Mutating a minibinder against a clostridial YlbF family regulator

The target is a YlbF family regulator from Clostridia, or possibly one domain of it: MNYDALRALEQSLRDSREVLEYKRLKELVEENETTRALIKEHKRLQMLVQMSSMAGQRVPEEEMQRFQQISSLLYAGTDTSRYLVAEMRLQQVMADIYNAINQASGLSLELPGLS

The starting binder is: MSDLVREIREEFAALTDPRHATNPISWIIAYDALQGLLDLLIREGDDSPDVRELRRLGAAFYERARRDPSRSSADLRAEGRRFLDEMDRILARR

Modelled complex:
Amino acid sequence: MNYDALRALEQSLRDSREVLEYKRLKELVEENETTRALIKEHKRLQMLVQMSSMAGQRVPEEEMQRFQQISSLLYAGTDTSRYLVAEMRLQQVMADIYNAINQASGLSLELPGLS
Amino acid sequence: MSDLVREIREEFAALTDPRHATNPISWIIAYDALQGLLDLLIREGDDSPDVRELRRLGAAFYERARRDPSRSSADLRAEGRRFLDEMDRILARR
Repeated sequence: MNYDALRALEQSLRDSREVLEYKRLKELVEENETTRALIKEHKRLQMLVQMSSMAGQRVPEEEMQRFQQISSLLYAGTDTSRYLVAEMRLQQVMADIYNAINQASGLSLELPGLS
Repeated sequence: MSDLVREIREEFAALTDPRHATNPISWIIAYDALQGLLDLLIREGDDSPDVRELRRLGAAFYERARRDPSRSSADLRAEGRRFLDEMDRILARR
């Protein structure tokens, strides 16, 4: 395995607009302790939705309602809205990288609950 | 603020492009982002018939996305393309 290409990808990410903007906005919005706590809970709920989706299971209605409430609070502020949009764009970049690596390796996994 | 709505529209365009990876959580996040930004616009006084129609459209597609988390990438792209066509129709009336 030639790791020069991996180092090149790592450097490209580190210098990318998507990573730089995400890191800048994260530092900006997390100066507020309440905002930091809301972002942490928002990420936890995102992971819950993702894991439930992979397992083919519905997210409990109480948790989905909480996700929507936290999201509404975060989108009420301009800087926190910009942060969430930057995070979403970076998440798309990461999804594309993950997919490319899976296709290149030929690793094909059936995820539990997706049948 | 309208710049962020334009950025979200571009994210939907990317998600419908088969050259980009997609999964159920990406769509839920994108629809949620649109709803949140439109609620902010309405709250700040940018409450027009077009904004309200787009908010209603986004809410309907968000509900479908969260209720059926097991759909294939092709199904998600097909539904996302229908959403994007409707969004563009609303935006073109400006």

All structures and mutation effects described here are computed predictions, with no experiment behind them.

1. What does I29->V/D32->Y/L40->N do to the starting binder? All three sites lie in its second helix: I29 packs against the target's Q46 and M88, D32 rests on F67 and hydrogen-bonds to S71, and L40 only grazes Y75, A76 and S81. Predicted affinity is much lower, so the start remains the working design. V29 keeps the same partners, N40 meets A76, and Y32 spreads over M64, F67 and Q68 without the S71 bond. The binder's first helix also loses packing on target V85 and M88, perhaps because the bulky tyrosine changes how the binder sits.

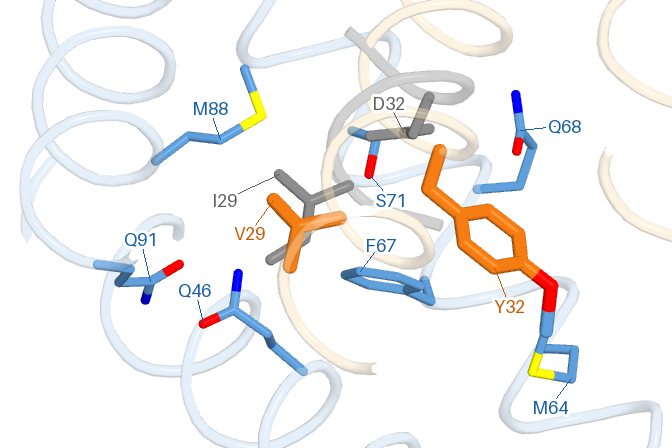
D32->Y and I29->V near target Q46, F67, S71 and M88, with old side chains gray, new ones orange and target residues blue. In every panel, a dashed line is a polar contact in that particular model; the text counts only contacts that most of the models share.

2. How does A21->Q/I29->Y fare? Loop residue A21 hydrogen-bonds through its backbone to target Q92 and D96 and touches A95 and N99, while I29 lies on Q46 and M88. The pair is predicted to destabilize the complex and is dropped. Q21 keeps all of alanine's contacts, but Y29 trades M88 for Q91, and binder L4 and I8 leave target V85. A rigid ring may fit poorly at position 29.

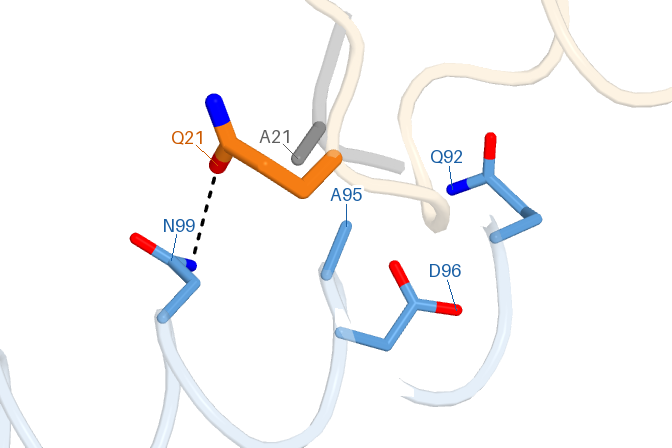
A21->Q beside target Q92, A95, D96 and N99.

3. Can the binder accommodate H20->T/D32->L? H20, in the same loop as A21, packs on and hydrogen-bonds to target D96, and D32 contacts F67 and S71. Predicted affinity falls sharply, and the working design stays. No reliable binding arrangement emerges, so there are no new contacts to read. Giving up two hydrogen-bonding side chains at once is a possible cause.

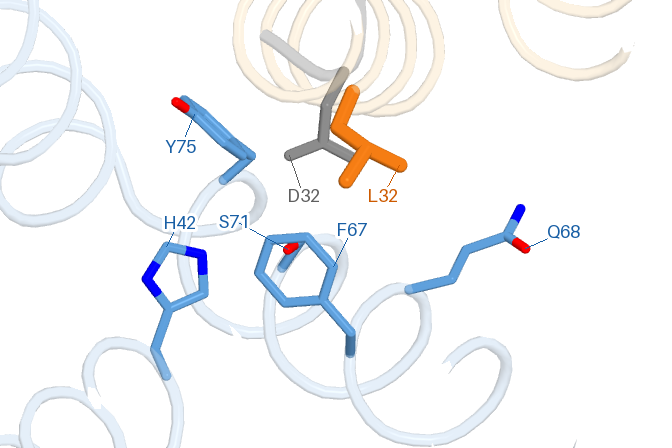
D32->L with target F67, Q68, S71 and Y75.

4. What follows from I29->E/A30->I? I29 sits against target Q46 and M88, and its neighbor A30 just brushes M88. These mutations are predicted to destabilize the complex greatly and are not kept. I30 makes no more contact than alanine did. E29 retains the old partners but brings a negative charge close to the target's E87, and repulsion there probably contributes.

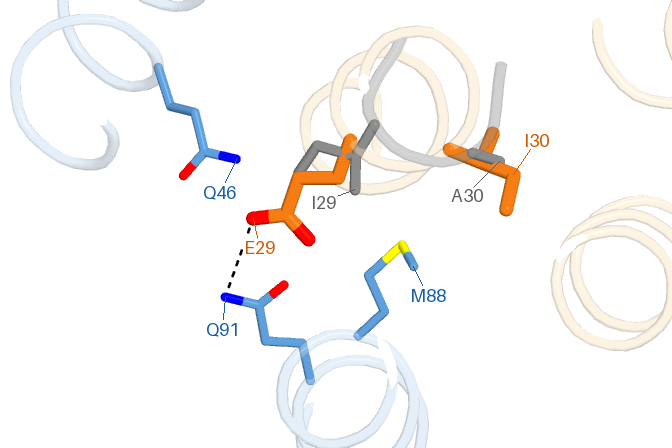
I29->E and A30->I near target Q46, M88 and Q91.

5. What is the effect of M1->H/A33->I/R43->W? The binder's M1 has no lasting contact with the target. In the second helix, A33 packs on target Y75 and R43 skims A76. The result is a far lower predicted affinity, and the mutations are discarded. The model cannot place this binder with confidence. Isoleucine may be too big for the space beside Y75, though the other two mutations cannot be ruled out.

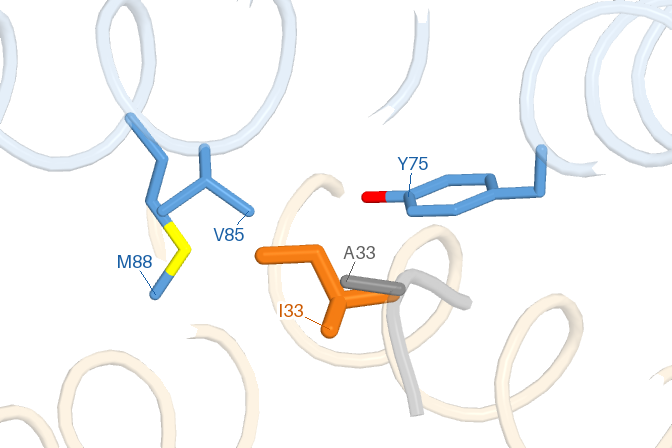
A33->I among target Y75, V85 and M88.

6. Where does I29->M/L40->A/S70->K lead? I29 packs on target Q46 and M88, L40 lightly touches Y75, A76 and S81, and S70, in the loop after the third helix, has no regular partner. The combination is predicted to stabilize the complex and becomes the working design. The binder shifts: M29 meets Q91, A40 settles on Y75 and A76, and K70 grazes M54. Binder E11 gains a salt bridge to target R89 and I25 reaches M54, while L4 and I8 lose some packing. A smaller residue 40 may let the helix approach more closely, but no single mutation can be credited.

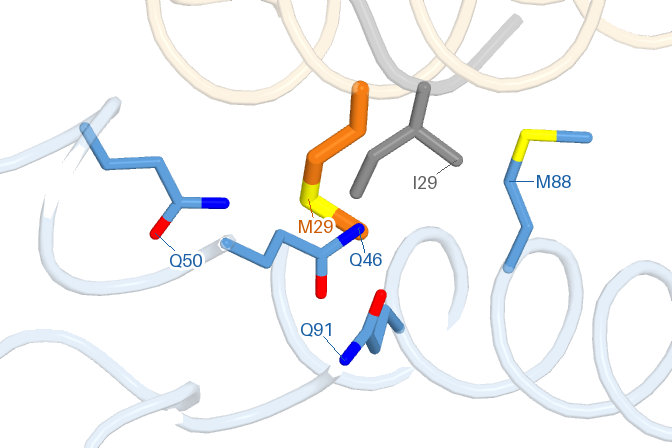
I29->M with target Q46, Q50, M88 and Q91.

7. Does E44->L/R66->K matter? E44, at the end of the second helix, now packs on target A76, and R66, in the third, hydrogen-bonds through its backbone to S53. Predicted affinity is essentially unchanged, and neither mutation is adopted. L44 hardly reaches A76, and K66 lies on M64. Lysine preserves a long, positively charged side chain, and the small contact changes elsewhere may cancel out.

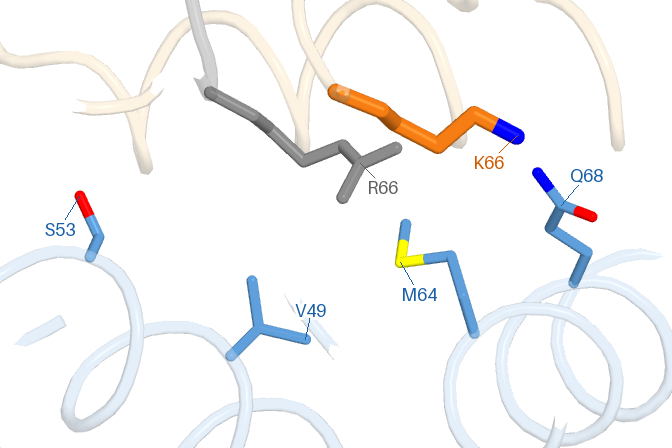
R66->K near target V49, S53, M64 and Q68.

8. What happens with I8->V/A33->K? I8, in the first helix, makes glancing contact with target Y75, V85 and M88, and A33 packs on M88. A large destabilization of the complex is predicted, so the design from step 6 stands. V8 loses touch with M88, K33 lies against Y75 and M88, and binder L4 and I25 lose packing. A long, charged side chain seems ill suited to this largely nonpolar spot, which fits the size limit suspected in step 5.

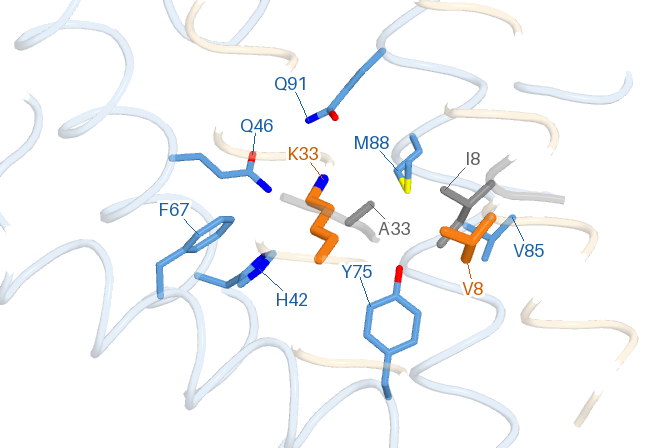
A33->K and I8->V with target F67, Y75, V85 and M88.

9. How does the complex respond to E7->Q/Y62->W/R66->G? E7, in the first helix, forms salt bridges with target R82 and R89. In the third helix, Y62 packs on M64 and the R66 backbone bonds to S53. Predicted affinity is lower, and the set is rejected. Q7 manages only a hydrogen bond to R89, W62 stays on M64, and G66 has no stable contact. Removing a negative charge beside two arginines is a likely cost, and glycine may also loosen the helix.

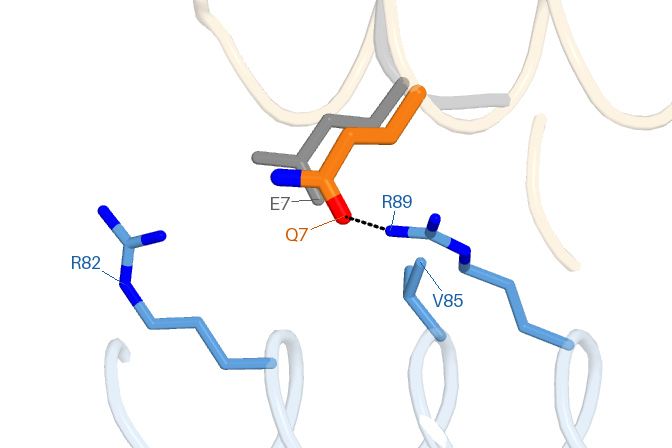
E7->Q facing target R82, V85 and R89.

10. What comes of I25->A/L38->A? Both sites are in the second helix, where I25 packs on target Q50 and M54 and L38 has no consistent target contact. The complex is predicted to be about as stable as before, so the working design is retained. A25 rests on V49 and Q50, A38 still has no partner, and binder I28 and Q35 pick up V49 and Q68. Position 25 apparently does not need a large side chain.

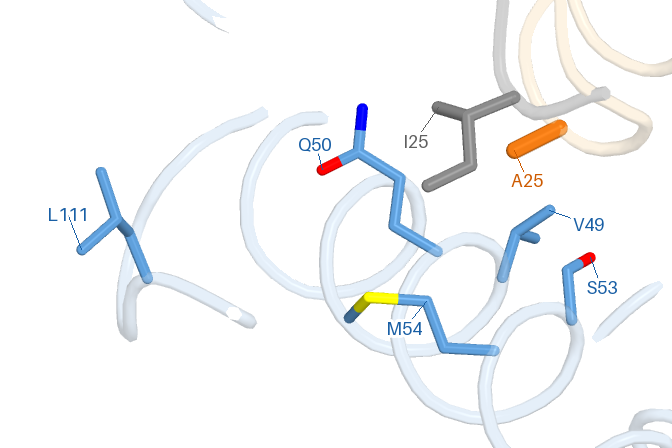
I25->A beside target V49, Q50, S53 and M54.

11. What does S26->R/M29->I bring? S26, early in the second helix, scarcely touches target Q92, and M29 packs on Q91. Predicted affinity is higher, and both mutations are carried forward. R26 lies along Q91 and Q92, hydrogen-bonding to both and to the backbone of M88, while the restored I29 packs on Q50 and M88. Arginine's reach and hydrogen-bond donors plausibly suit the glutamines, though the return to isoleucine may share in the gain.

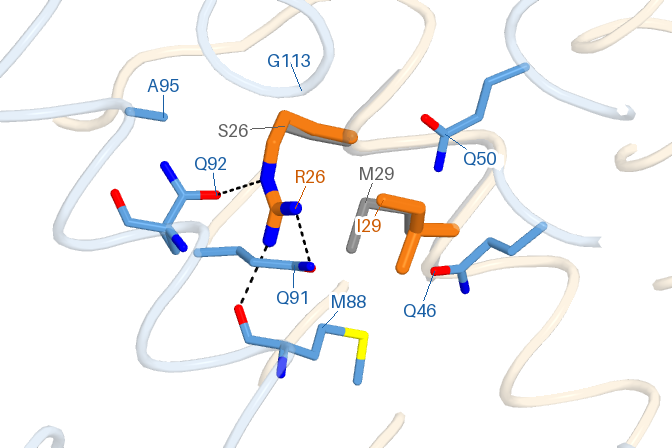
M29->I and S26->R with target Q50, M88, Q91 and Q92.

12. What results from P24->E/D32->F/E44->F? Along the second helix, P24 grazes target M54, D32 packs on F67, and E44 is in faint contact with A76. Together the mutations are predicted to destabilize the complex, and they are left behind. E24 hydrogen-bonds to S53, F32 covers V49, M64 and F67, and F44 lies on L73 and A76, but binder R26 loses a bond to Q91 and A33 leaves Y75. As in step 1, a ring at position 32 may add local contact at the expense of the wider fit.

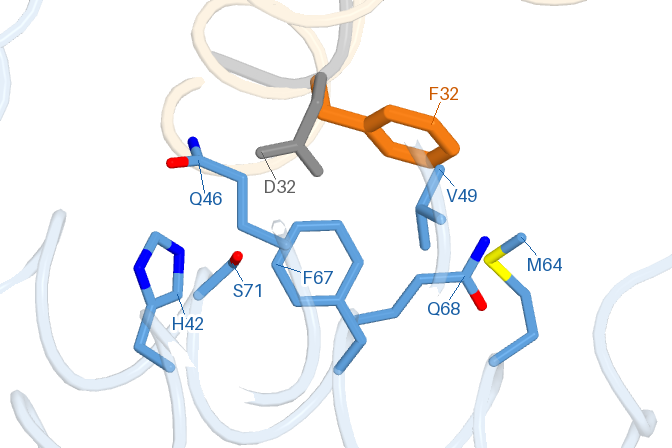
D32->F among target V49, M64, F67 and S71.

13. How does R26->Y/A33->V play out? R26 hydrogen-bonds to target Q91, Q92 and the M88 backbone, and A33 packs on Y75 and M88. Predicted affinity drops steeply, leaving the design from step 11 in place. Y26 packs on Q91 and A95 without any of those hydrogen bonds, and V33 keeps alanine's partners. Both the lost bonds and crowding at position 33 could be responsible.

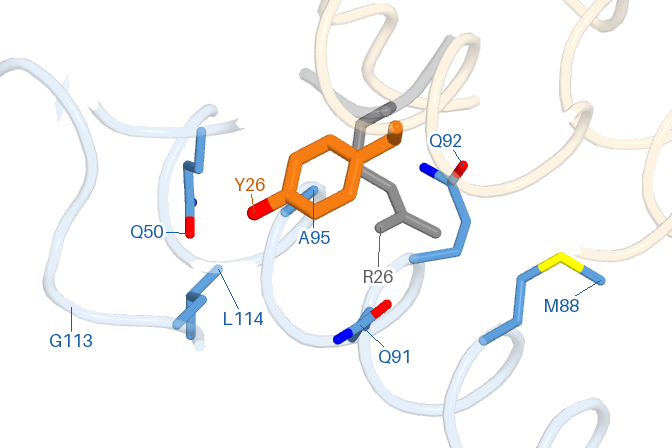
R26->Y near target M88, Q91, Q92 and A95.

14. What does P24->H/I25->A change? At the start of the second helix, P24 brushes target M54, and I25 packs on Q50, M54, P112 and G113. This pair is predicted to stabilize the complex and joins the working design. H24 both packs on and hydrogen-bonds to S53, A25 sits on V49 and Q50, and binder N23 gains a bond to the backbone of target S115. Step 10, where I25->A came with no gain, hints that histidine matters, although the background differed. An S53 bond is evidently no guarantee, since E24 made one in step 12.

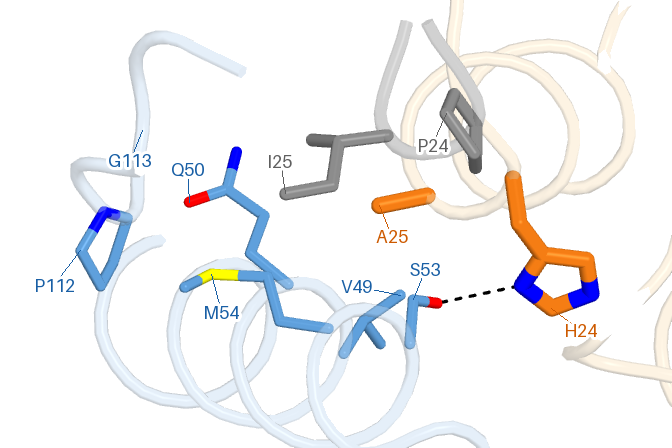
I25->A and P24->H with target V49, Q50, S53 and M54.

15. What about R26->Q/R66->Y? R26 now packs on target Q91 and Q92 and hydrogen-bonds to Q92 and the Q91 backbone, while R66 forms a salt bridge with E61 and packs on M64. Predicted affinity holds about level, and the pair is not taken up. Q26 keeps the Q92 bond. Y66 gives up the salt bridge but packs on R58, V59 and M64 and bonds to the V59 backbone, which may offset the losses.

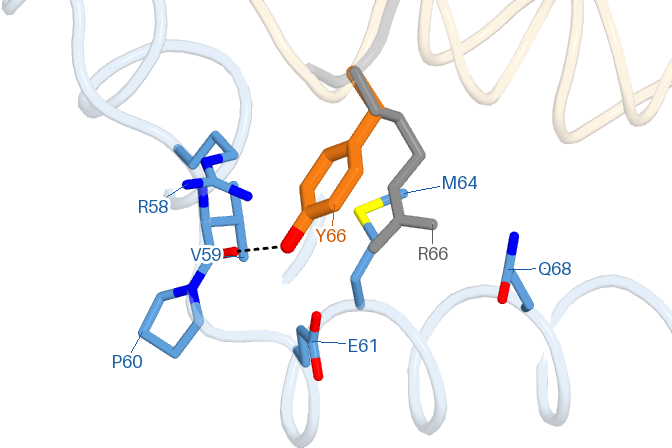
R66->Y beside target R58, V59, E61 and M64.

16. How does R26->Q/R66->K compare? Again R26 starts out against target Q91 and Q92, and R66 against E61 and M64. No appreciable change in affinity is predicted, so both arginines stay. Q26 bonds to Q92, and K66 keeps only the M64 packing. With little replacing the lost contacts, the E61 salt bridge seems dispensable, and one bond to Q92 may be enough at position 26.

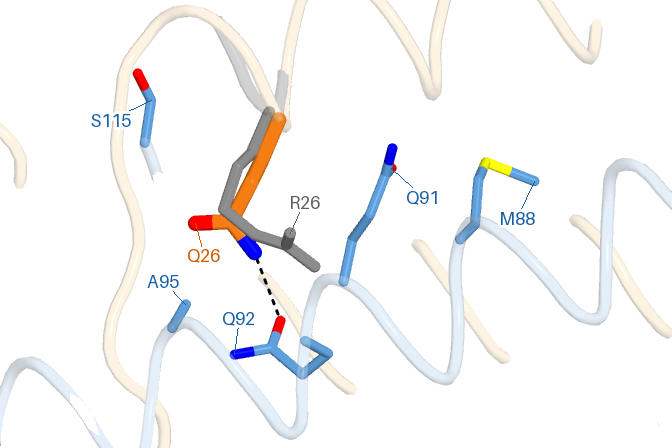
R26->Q with target M88, Q91, Q92 and A95.

The best design is the one from step 14, which carries P24->H/I25->A/S26->R/L40->A/S70->K and has a confidently modelled interface and a far higher predicted affinity than the start: MSDLVREIREEFAALTDPRHATNHARWIIAYDALQGLLDALIREGDDSPDVRELRRLGAAFYERARRDPKRSSADLRAEGRRFLDEMDRILARR

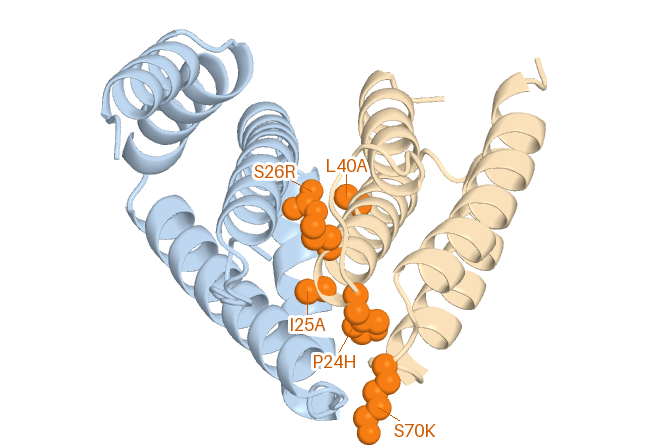
The whole final complex, with the target pale blue, the binder pale orange and side chains that differ from the start as orange spheres.

What does this target want from a binder? Mutations were always tested in groups, so preferences at single positions are inferences. The predictions favor an interface carried by the binder's second helix, with histidine at 24 against target S53, a long hydrogen-bond donor such as arginine or glutamine at 26 against Q92, and a medium-sized nonpolar residue such as isoleucine at 29 against Q46 and M88. They favor keeping aspartate at 32 near S71 and alanine at 33 and 40 beside Y75 and A76, and alanine suffices at 25.

Around that helix, the favored models keep binder E7 and E11 opposite the target's arginines, R82 and R89, and the loop residues H20 and A21 bonded to target Q92 and D96. Position 66 accepts arginine, lysine or tyrosine, each touching target M64. The predictions argue against tyrosine at 26, a ring or negative charge at 29, large hydrophobic residues at 32, anything bigger than alanine at 33, and possibly loss of the charge at 7.